# Side-chain changes in a minibinder against a Knr4/Smi1-like protein

The target is a Knr4/Smi1-like domain-containing protein from Bacillota, possibly a single domain of it, and the binder has 65 residues. All structures and effects on binding here are a prediction model's estimates, and none has been measured.

Target sequence: MRMDISTVVLPLPSDELLDVVERSLRVSFPEAYRIFIKENNGAVPITNVFSCNNHEYLIERFLCVLDDSESDPINGWYDIEVTIRQIEDRLTDNEDLVGMNVVPITALFSGDFICLDFRESKDPTVVIWFHEESEESSPLTQMVALNISEFFEMLKE

Starting design: NLEAKFRQFLRIMKRRLKDAIKAFFKKYGGSGLSRREIRRKFRPMLERFPLFFEYQFALFLKINQ

Predicted structure:
Amino acid sequence: MRMDISTVVLPLPSDELLDVVERSLRVSFPEAYRIFIKENNGAVPITNVFSCNNHEYLIERFLCVLDDSESDPINGWYDIEVTIRQIEDRLTDNEDLVGMNVVPITALFSGDFICLDFRESKDPTVVIWFHEESEESSPLTQMVALNISEFFEMLKE
Amino acid sequence: NLEAKFRQFLRIMKRRLKDAIKAFFKKYGGSGLSRREIRRKFRPMLERFPLFFEYQFALFLKINQ
Repeated sequence: MRMDISTVVLPLPSDELLDVVERSLRVSFPEAYRIFIKENNGAVPITNVFSCNNHEYLIERFLCVLDDSESDPINGWYDIEVTIRQIEDRLTDNEDLVGMNVVPITALFSGDFICLDFRESKDPTVVIWFHEESEESSPLTQMVALNISEFFEMLKE
Repeated sequence: NLEAKFRQFLRIMKRRLKDAIKAFFKKYGGSGLSRREIRRKFRPMLERFPLFFEYQFALFLKINQ
């Protein structure tokens, strides 16, 4: 996996900010993901292709964590919590868990998102969430990888 | 076909705007703010969406050249 350093969104999230996000979402991010986002906040991968079920997908960029998403007119649209607030009704089929347990981390050119999926375990799998096919209380997801480290290894040019 | 890809791009942008408007009113609709204050908070989003659209359109052109 290779990242385009010029696309990294500054400032990089502190451990304190990530802790706040984790508490807000009631999840614990995998260590590999925490290391990744503190170095590559919102960045575009050079290795931006992955395959799943005989389909190739093209990564637009990773989502970011910002202190003040409203002050950034472009990157604010890619803030994880901003993204969740926009699609939360379509991320889960349990109204008690709206905005929880499925956490988008990567935008695809198809308009879909790669998400950390905490629905079955505190150690999340990686899924694709299909934007056009998901409806209120009726999400459509497909498993891509067993964990985030495996997902990073799938990325190619 | 390029026309079909462009129609899909426009559907995604339309849904992103719809989702953003829904999220805005979910946050502020029951907040106790006056209508004037709600309009003042809405205007920045209205100004930011065209910038986001232009960014997304540049990406669309890049991947389809």

The starting design lays two helices against the target. Along helix 1, binder R11, D19, K22, K26 and K27 form salt bridges with target E132, R90, D89, E88 and E70. Helix 2 is more hydrophobic: binder F49, F52 and Y55 cover target I74, W77 and Y78, while binder L59 and I63 rest on target F109. Each variant makes two changes to the binder, starting from the best design so far, and is compared with that design.

Variant 1. The predicted outcome of D19->F with Y55->F is a large loss of binding. Binder D19 had paired with target R90 and hydrogen bonded to H131, while binder Y55 had hydrogen bonded to target R61. Phenylalanine can do neither job. The variant has no reliable modelled placement, so its new contacts are unknown.

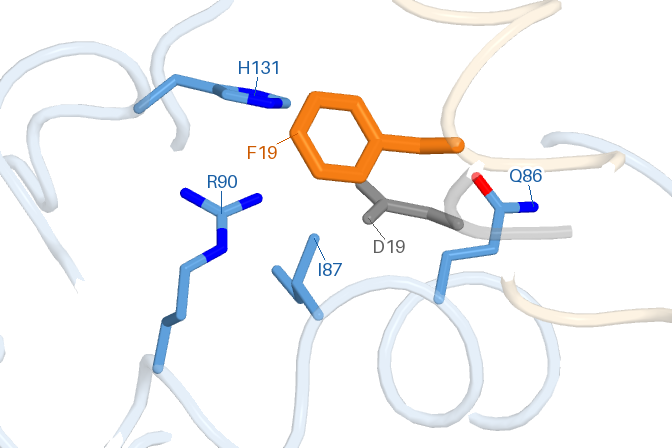
D19->F beside target Q86, R90 and H131, with the old side chain gray, the new one orange and target residues blue. Throughout, dashed lines are the polar contacts of just the one model drawn; only those that persist from model to model count as bonds in the text.

Variant 2. For Q8->M with F49->L, predicted affinity is severely compromised. Binder Q8 only grazed target S110 and E132, and M8 settles against S110. Binder L49 still meets target W77, but the hydrogen bond from binder R16 to the W77 backbone disappears. Leucine may support the tryptophan less well than an aromatic ring does, though either change could be responsible.

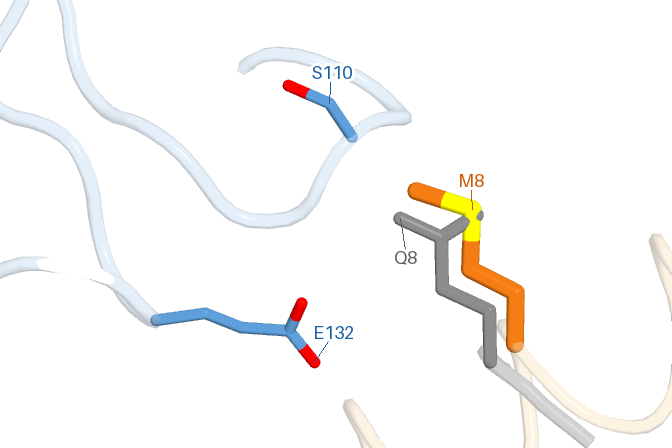
Q8->M beside target S110 and E132.

Variant 3. With I12->D and Q56->N, computed affinity falls far below that of the best design so far. Binder I12 had nestled against target G111 and E132, so aspartate would bring a negative charge next to an acid. Binder Q56 had hydrogen bonded to target E60 and Y78, which the shorter asparagine may not reach. Both explanations are inferences, since the complex is not modelled with confidence.

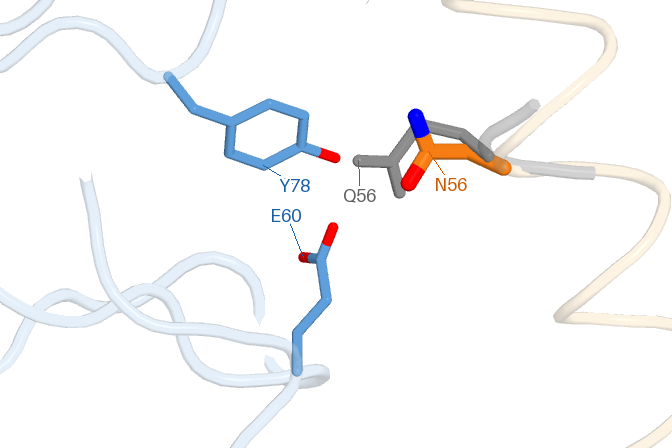
Q56->N near target E60 and Y78, with the variant overlaid on the earlier design's pose.

Variant 4. The expected result of L51->Q with F52->M is a loss of binding. Binder L51 had leaned on target P73, whereas Q51 only brushes P73 and I74. Binder M52 keeps the contacts with target W77 and Y78, but offers a flexible chain in place of a flat ring. Binder R16 again loses its backbone hydrogen bond. Looser hydrophobic packing is a plausible cause.

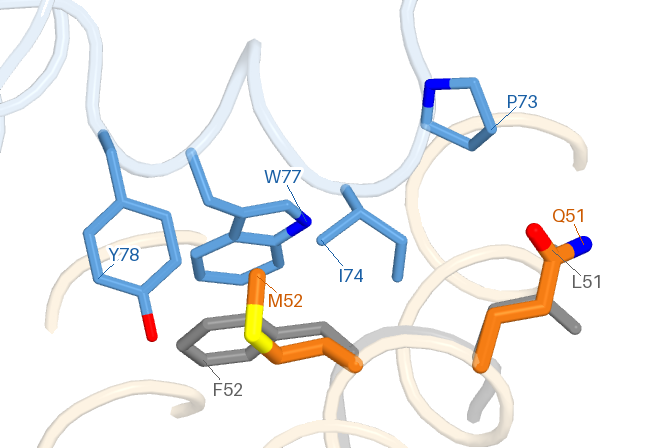
F52->M and L51->Q beside target P73, I74, W77 and Y78.

Variant 5. Predicted affinity for A20->L with Y55->E is badly compromised. The small binder A20 had sat against target W77, where leucine may be too bulky. Glutamate at binder position 55 removes the ring that covered target I74 and Y78 and puts a charge by that hydrophobic surface. No dependable pose emerges to test either idea.

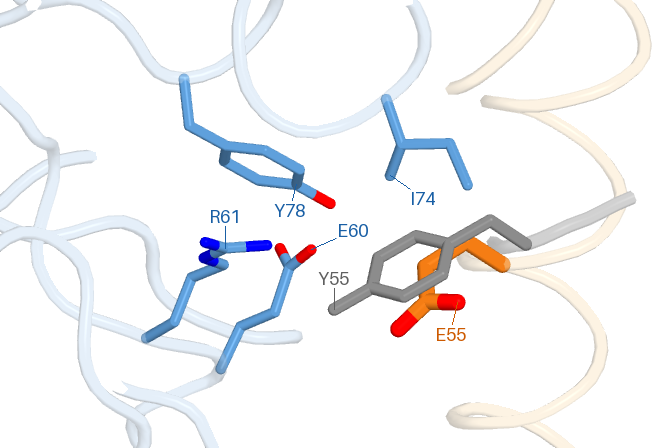
Y55->E among target E60, R61, I74 and Y78.

Variant 6. R11->K with Y55->F leaves modelled affinity greatly diminished relative to the best design so far. Both changes look mild: lysine keeps the charge with which binder R11 paired with target E132, and phenylalanine keeps the ring. Yet the binder's placement becomes uncertain. Both variants containing Y55->F fare this way, which suggests, without isolating it, that the hydroxyl's bond to target R61 matters.

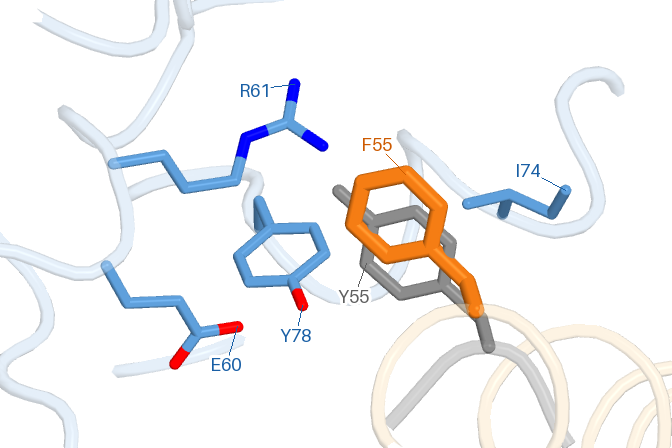
Y55->F among target E60, R61, I74 and Y78.

Variant 7. The predicted outcome of Q8->K with K62->E is a gain in binding. Binder K8 lies against target E132, which glutamine hardly reached, bringing a positive charge to an acidic patch. Binder I12 adds contact with target H131, while binder D19 gives up its hydrogen bond to that residue. Binder position 62 has no lasting target contact before or after, although it could act through the binder's own helix. The credit cannot be divided, and both changes are carried forward.

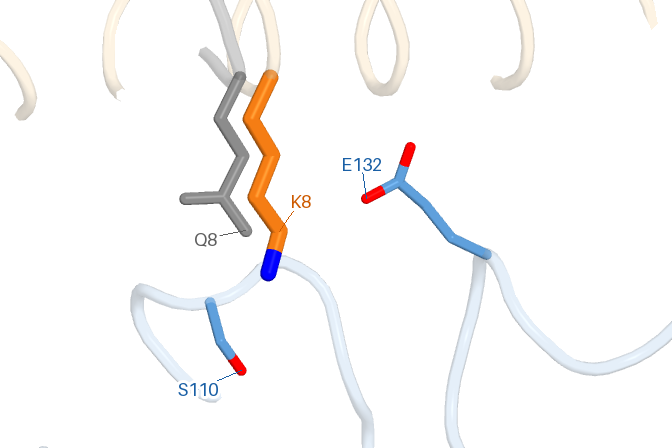
Q8->K beside target S110 and E132.

Variant 8. For R15->A with L59->P, expected affinity is heavily compromised. In the best design so far, binder R15 lies against target H131 and R90, despite sharing the latter's charge, and forms a salt bridge with E135. Alanine is too short for this. Proline replaces a leucine that touched target E60 and F109, and is likely to distort helix 2. The model cannot place this variant with confidence.

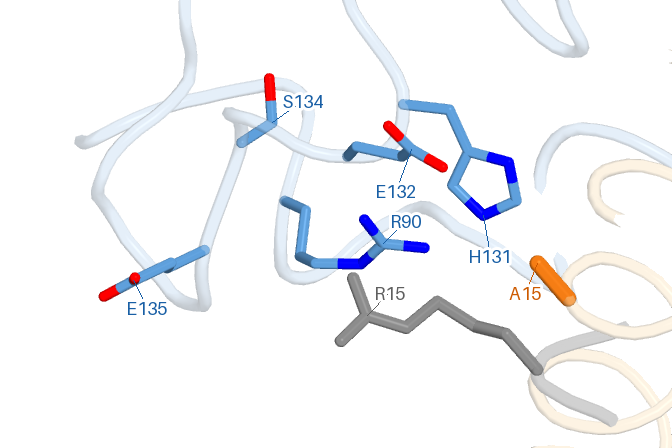
R15->A near target R90, H131, E132 and E135.

Variant 9. With F49->L and I63->L, predicted affinity drops below that of the best design so far. Binder L49 still touches target W77, binder L63 still touches target F109, and binder K27 even picks up a salt bridge with target E70. The contacts do not explain the decline, though F49->L has now appeared in two variants predicted to be weaker.

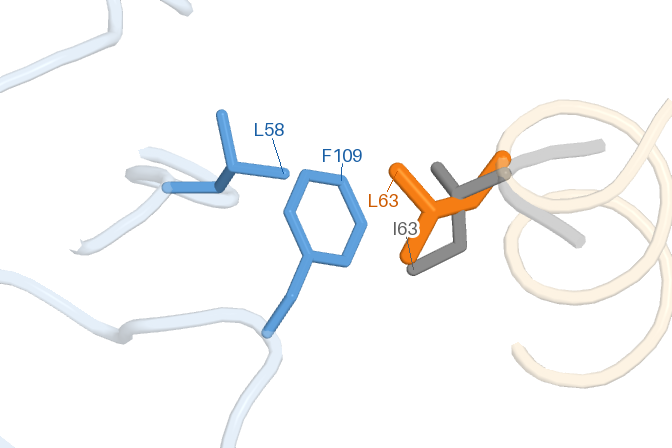
I63->L beside target L58 and F109.

Variant 10. The computed result of D19->S with K26->L is a large loss of binding. Binder S19 stays against target Q86 but has no salt bridge with R90. Binder L26 loses contact with the target, where lysine had paired with E88 and D89. Binder R16 finds target Q86, but binder A20 and A23 part from target W77 and Q86. The charge pairs probably help hold helix 1 in position.

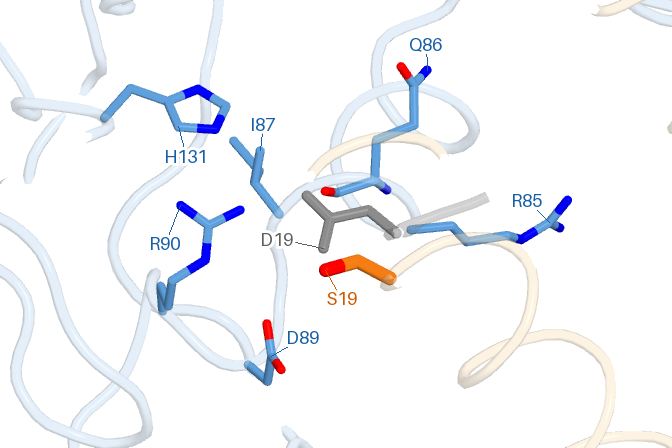
D19->S near target Q86, D89, R90 and H131.

Variant 11. Modelled affinity for R11->F with F52->S is severely compromised. Phenylalanine cannot replace the salt bridge from binder R11 to target E132, and serine at binder position 52 is too small and polar to cover target W77 and Y78. Each helix presumably loses an anchor, and no trustworthy pose results.

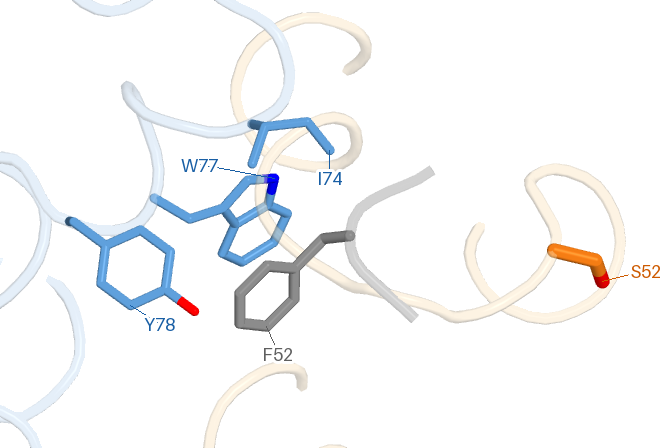
F52->S near target I74, W77 and Y78, with the variant overlaid on the earlier design's pose.

Variant 12. R15->K with F52->W leaves predicted affinity diminished against the best design so far. Binder K15 keeps the salt bridge with target E135 and adds a hydrogen bond to the E132 backbone, but stops packing against R90. Binder W52 retains both aromatic neighbours and hydrogen bonds to target Y78. Binder D19 regains its bond to target H131, but binder I12 comes away from target H131 and E132. The added hydrogen bonds may not repay the lost packing.

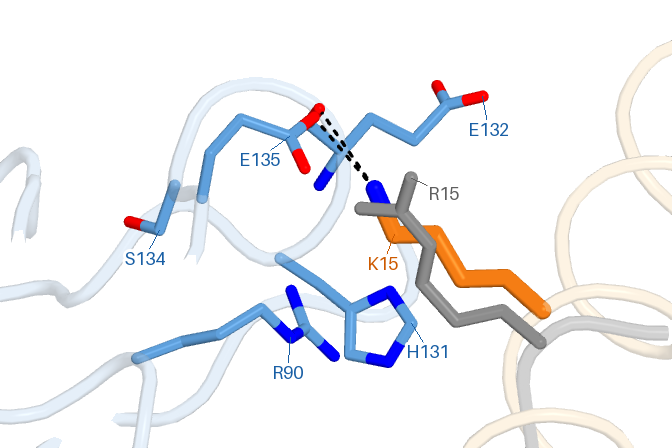
R15->K among target R90, H131, E132 and E135.

Variant 13. The expected outcome of D19->R with Y55->R is a large loss of binding. Binder D19 and Y55 had partnered target R90 and R61, respectively, so each change would set an arginine against another arginine. Repulsion is a reasonable guess, but the predicted complex is too uncertain to show it.

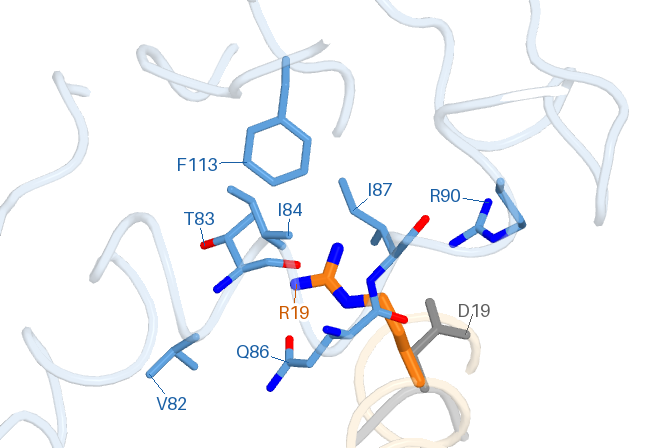
D19->R near target Q86, I87, R90 and F113, with the variant overlaid on the earlier design's pose.

Variant 14. For R11->A with K26->E, computed affinity is badly compromised. Binder A11 no longer reaches target E132, and binder E26 puts a negative charge near target E88, where lysine had paired with E88 and D89. The effects spread: binder I12 leaves target H131 and E132, and binder K22 loses a salt bridge with target E136. Helix 1 appears to rely on positive charges facing these acids.

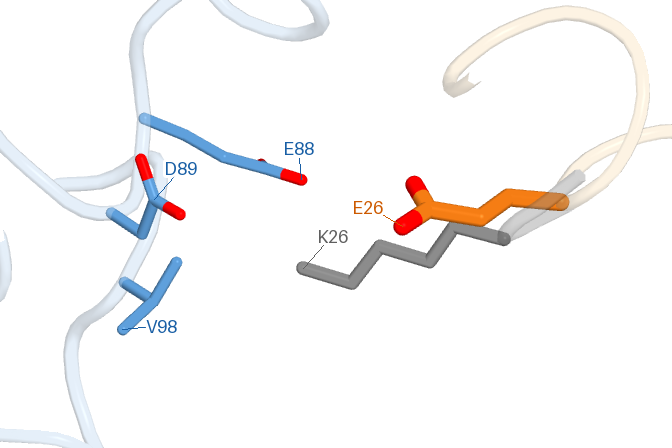
K26->E near target E88, D89 and V98.

Variant 15. With R48->K and Q56->K, predicted affinity improves over the best design so far. Binder K48 keeps arginine's contact with target P73 and adds a hydrogen bond to the E70 backbone. Binder K56 trades glutamine's hydrogen bonds with target E60 and Y78 for packing and a salt bridge with E60. Both lysines seem well matched to the oxygen atoms flanking the aromatic patch. Their separate effects are unknown, and both are carried forward.

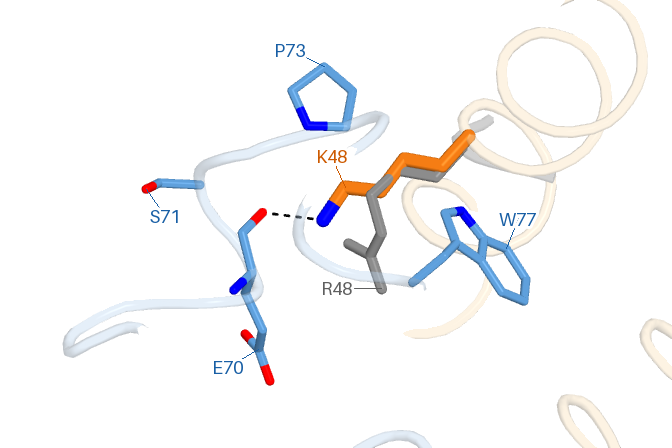
R48->K beside target E70, S71, P73 and W77.

Variant 16. The modelled result of D19->K with K22->S is a large loss of binding. Binder K19 pairs with target D89 in place of R90, while binder S22 loses the lysine's salt bridges with target D89 and E136. Binder I12 and A23 also slip away from target G111 and Q86. Reaching D89 from another position apparently cannot replace the original arrangement of charges.

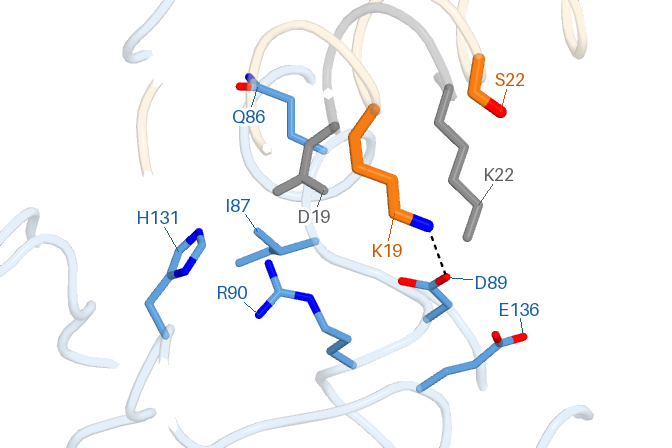
D19->K and K22->S near target Q86, D89, R90 and E136.

Variant 17. Predicted affinity for F52->Y with K56->L is severely compromised. Tyrosine adds a hydroxyl where binder F52 fitted against target W77 and Y78, and leucine removes the charge that binder K56 offered target E60. Either could be costly, but without a credible pose the contacts cannot say which.

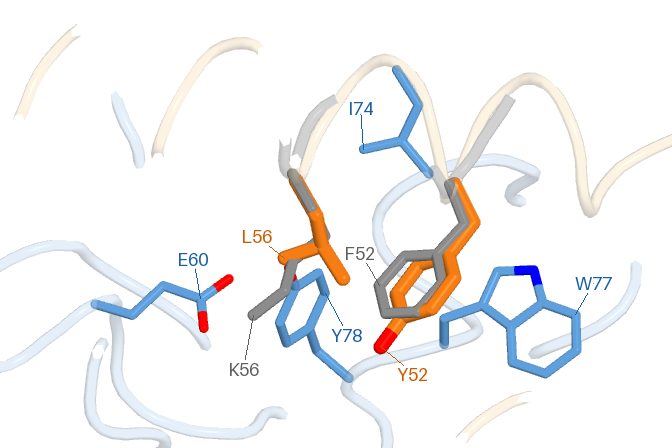
F52->Y and K56->L near target E60, I74, W77 and Y78.

The best design overall is variant 15, which carries Q8->K, R48->K, Q56->K and K62->E. It is predicted to bind far better than the starting design, and its interface is modelled with confidence.

Final design: NLEAKFRKFLRIMKRRLKDAIKAFFKKYGGSGLSRREIRRKFRPMLEKFPLFFEYKFALFLEINQ

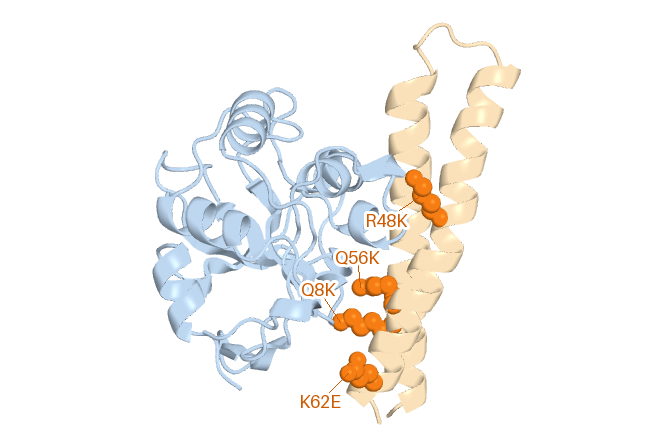
The whole final complex, with the target pale blue, the binder pale orange and side chains that differ from the start as orange spheres.

Because changes always came in pairs, preferences at single positions remain inferences. On helix 1, the predictions favor positive side chains facing the target's acids: binder K8 and R11 at target E132, R15 at E135, K22 at D89 and E136, and K26 at E88 and D89. Between them, they favor an acid, binder D19, opposite target R90, hydrophobic binder I12 against target G111 and H131, and small binder A20 against target W77.

On helix 2, they favor binder F49 and F52 over target W77 and Y78, with binder Y55 supplying both a ring and a hydroxyl for target R61. Aliphatic binder L59 and I63 suit target F109, while lysines at binder positions 48 and 56 suit the target's E70 backbone and E60 side chain. The predictions argue against removing or reversing the paired charges, putting proline in helix 2, and replacing binder D19, F49, F52 or Y55, even with a close chemical relative in the case of the aromatics.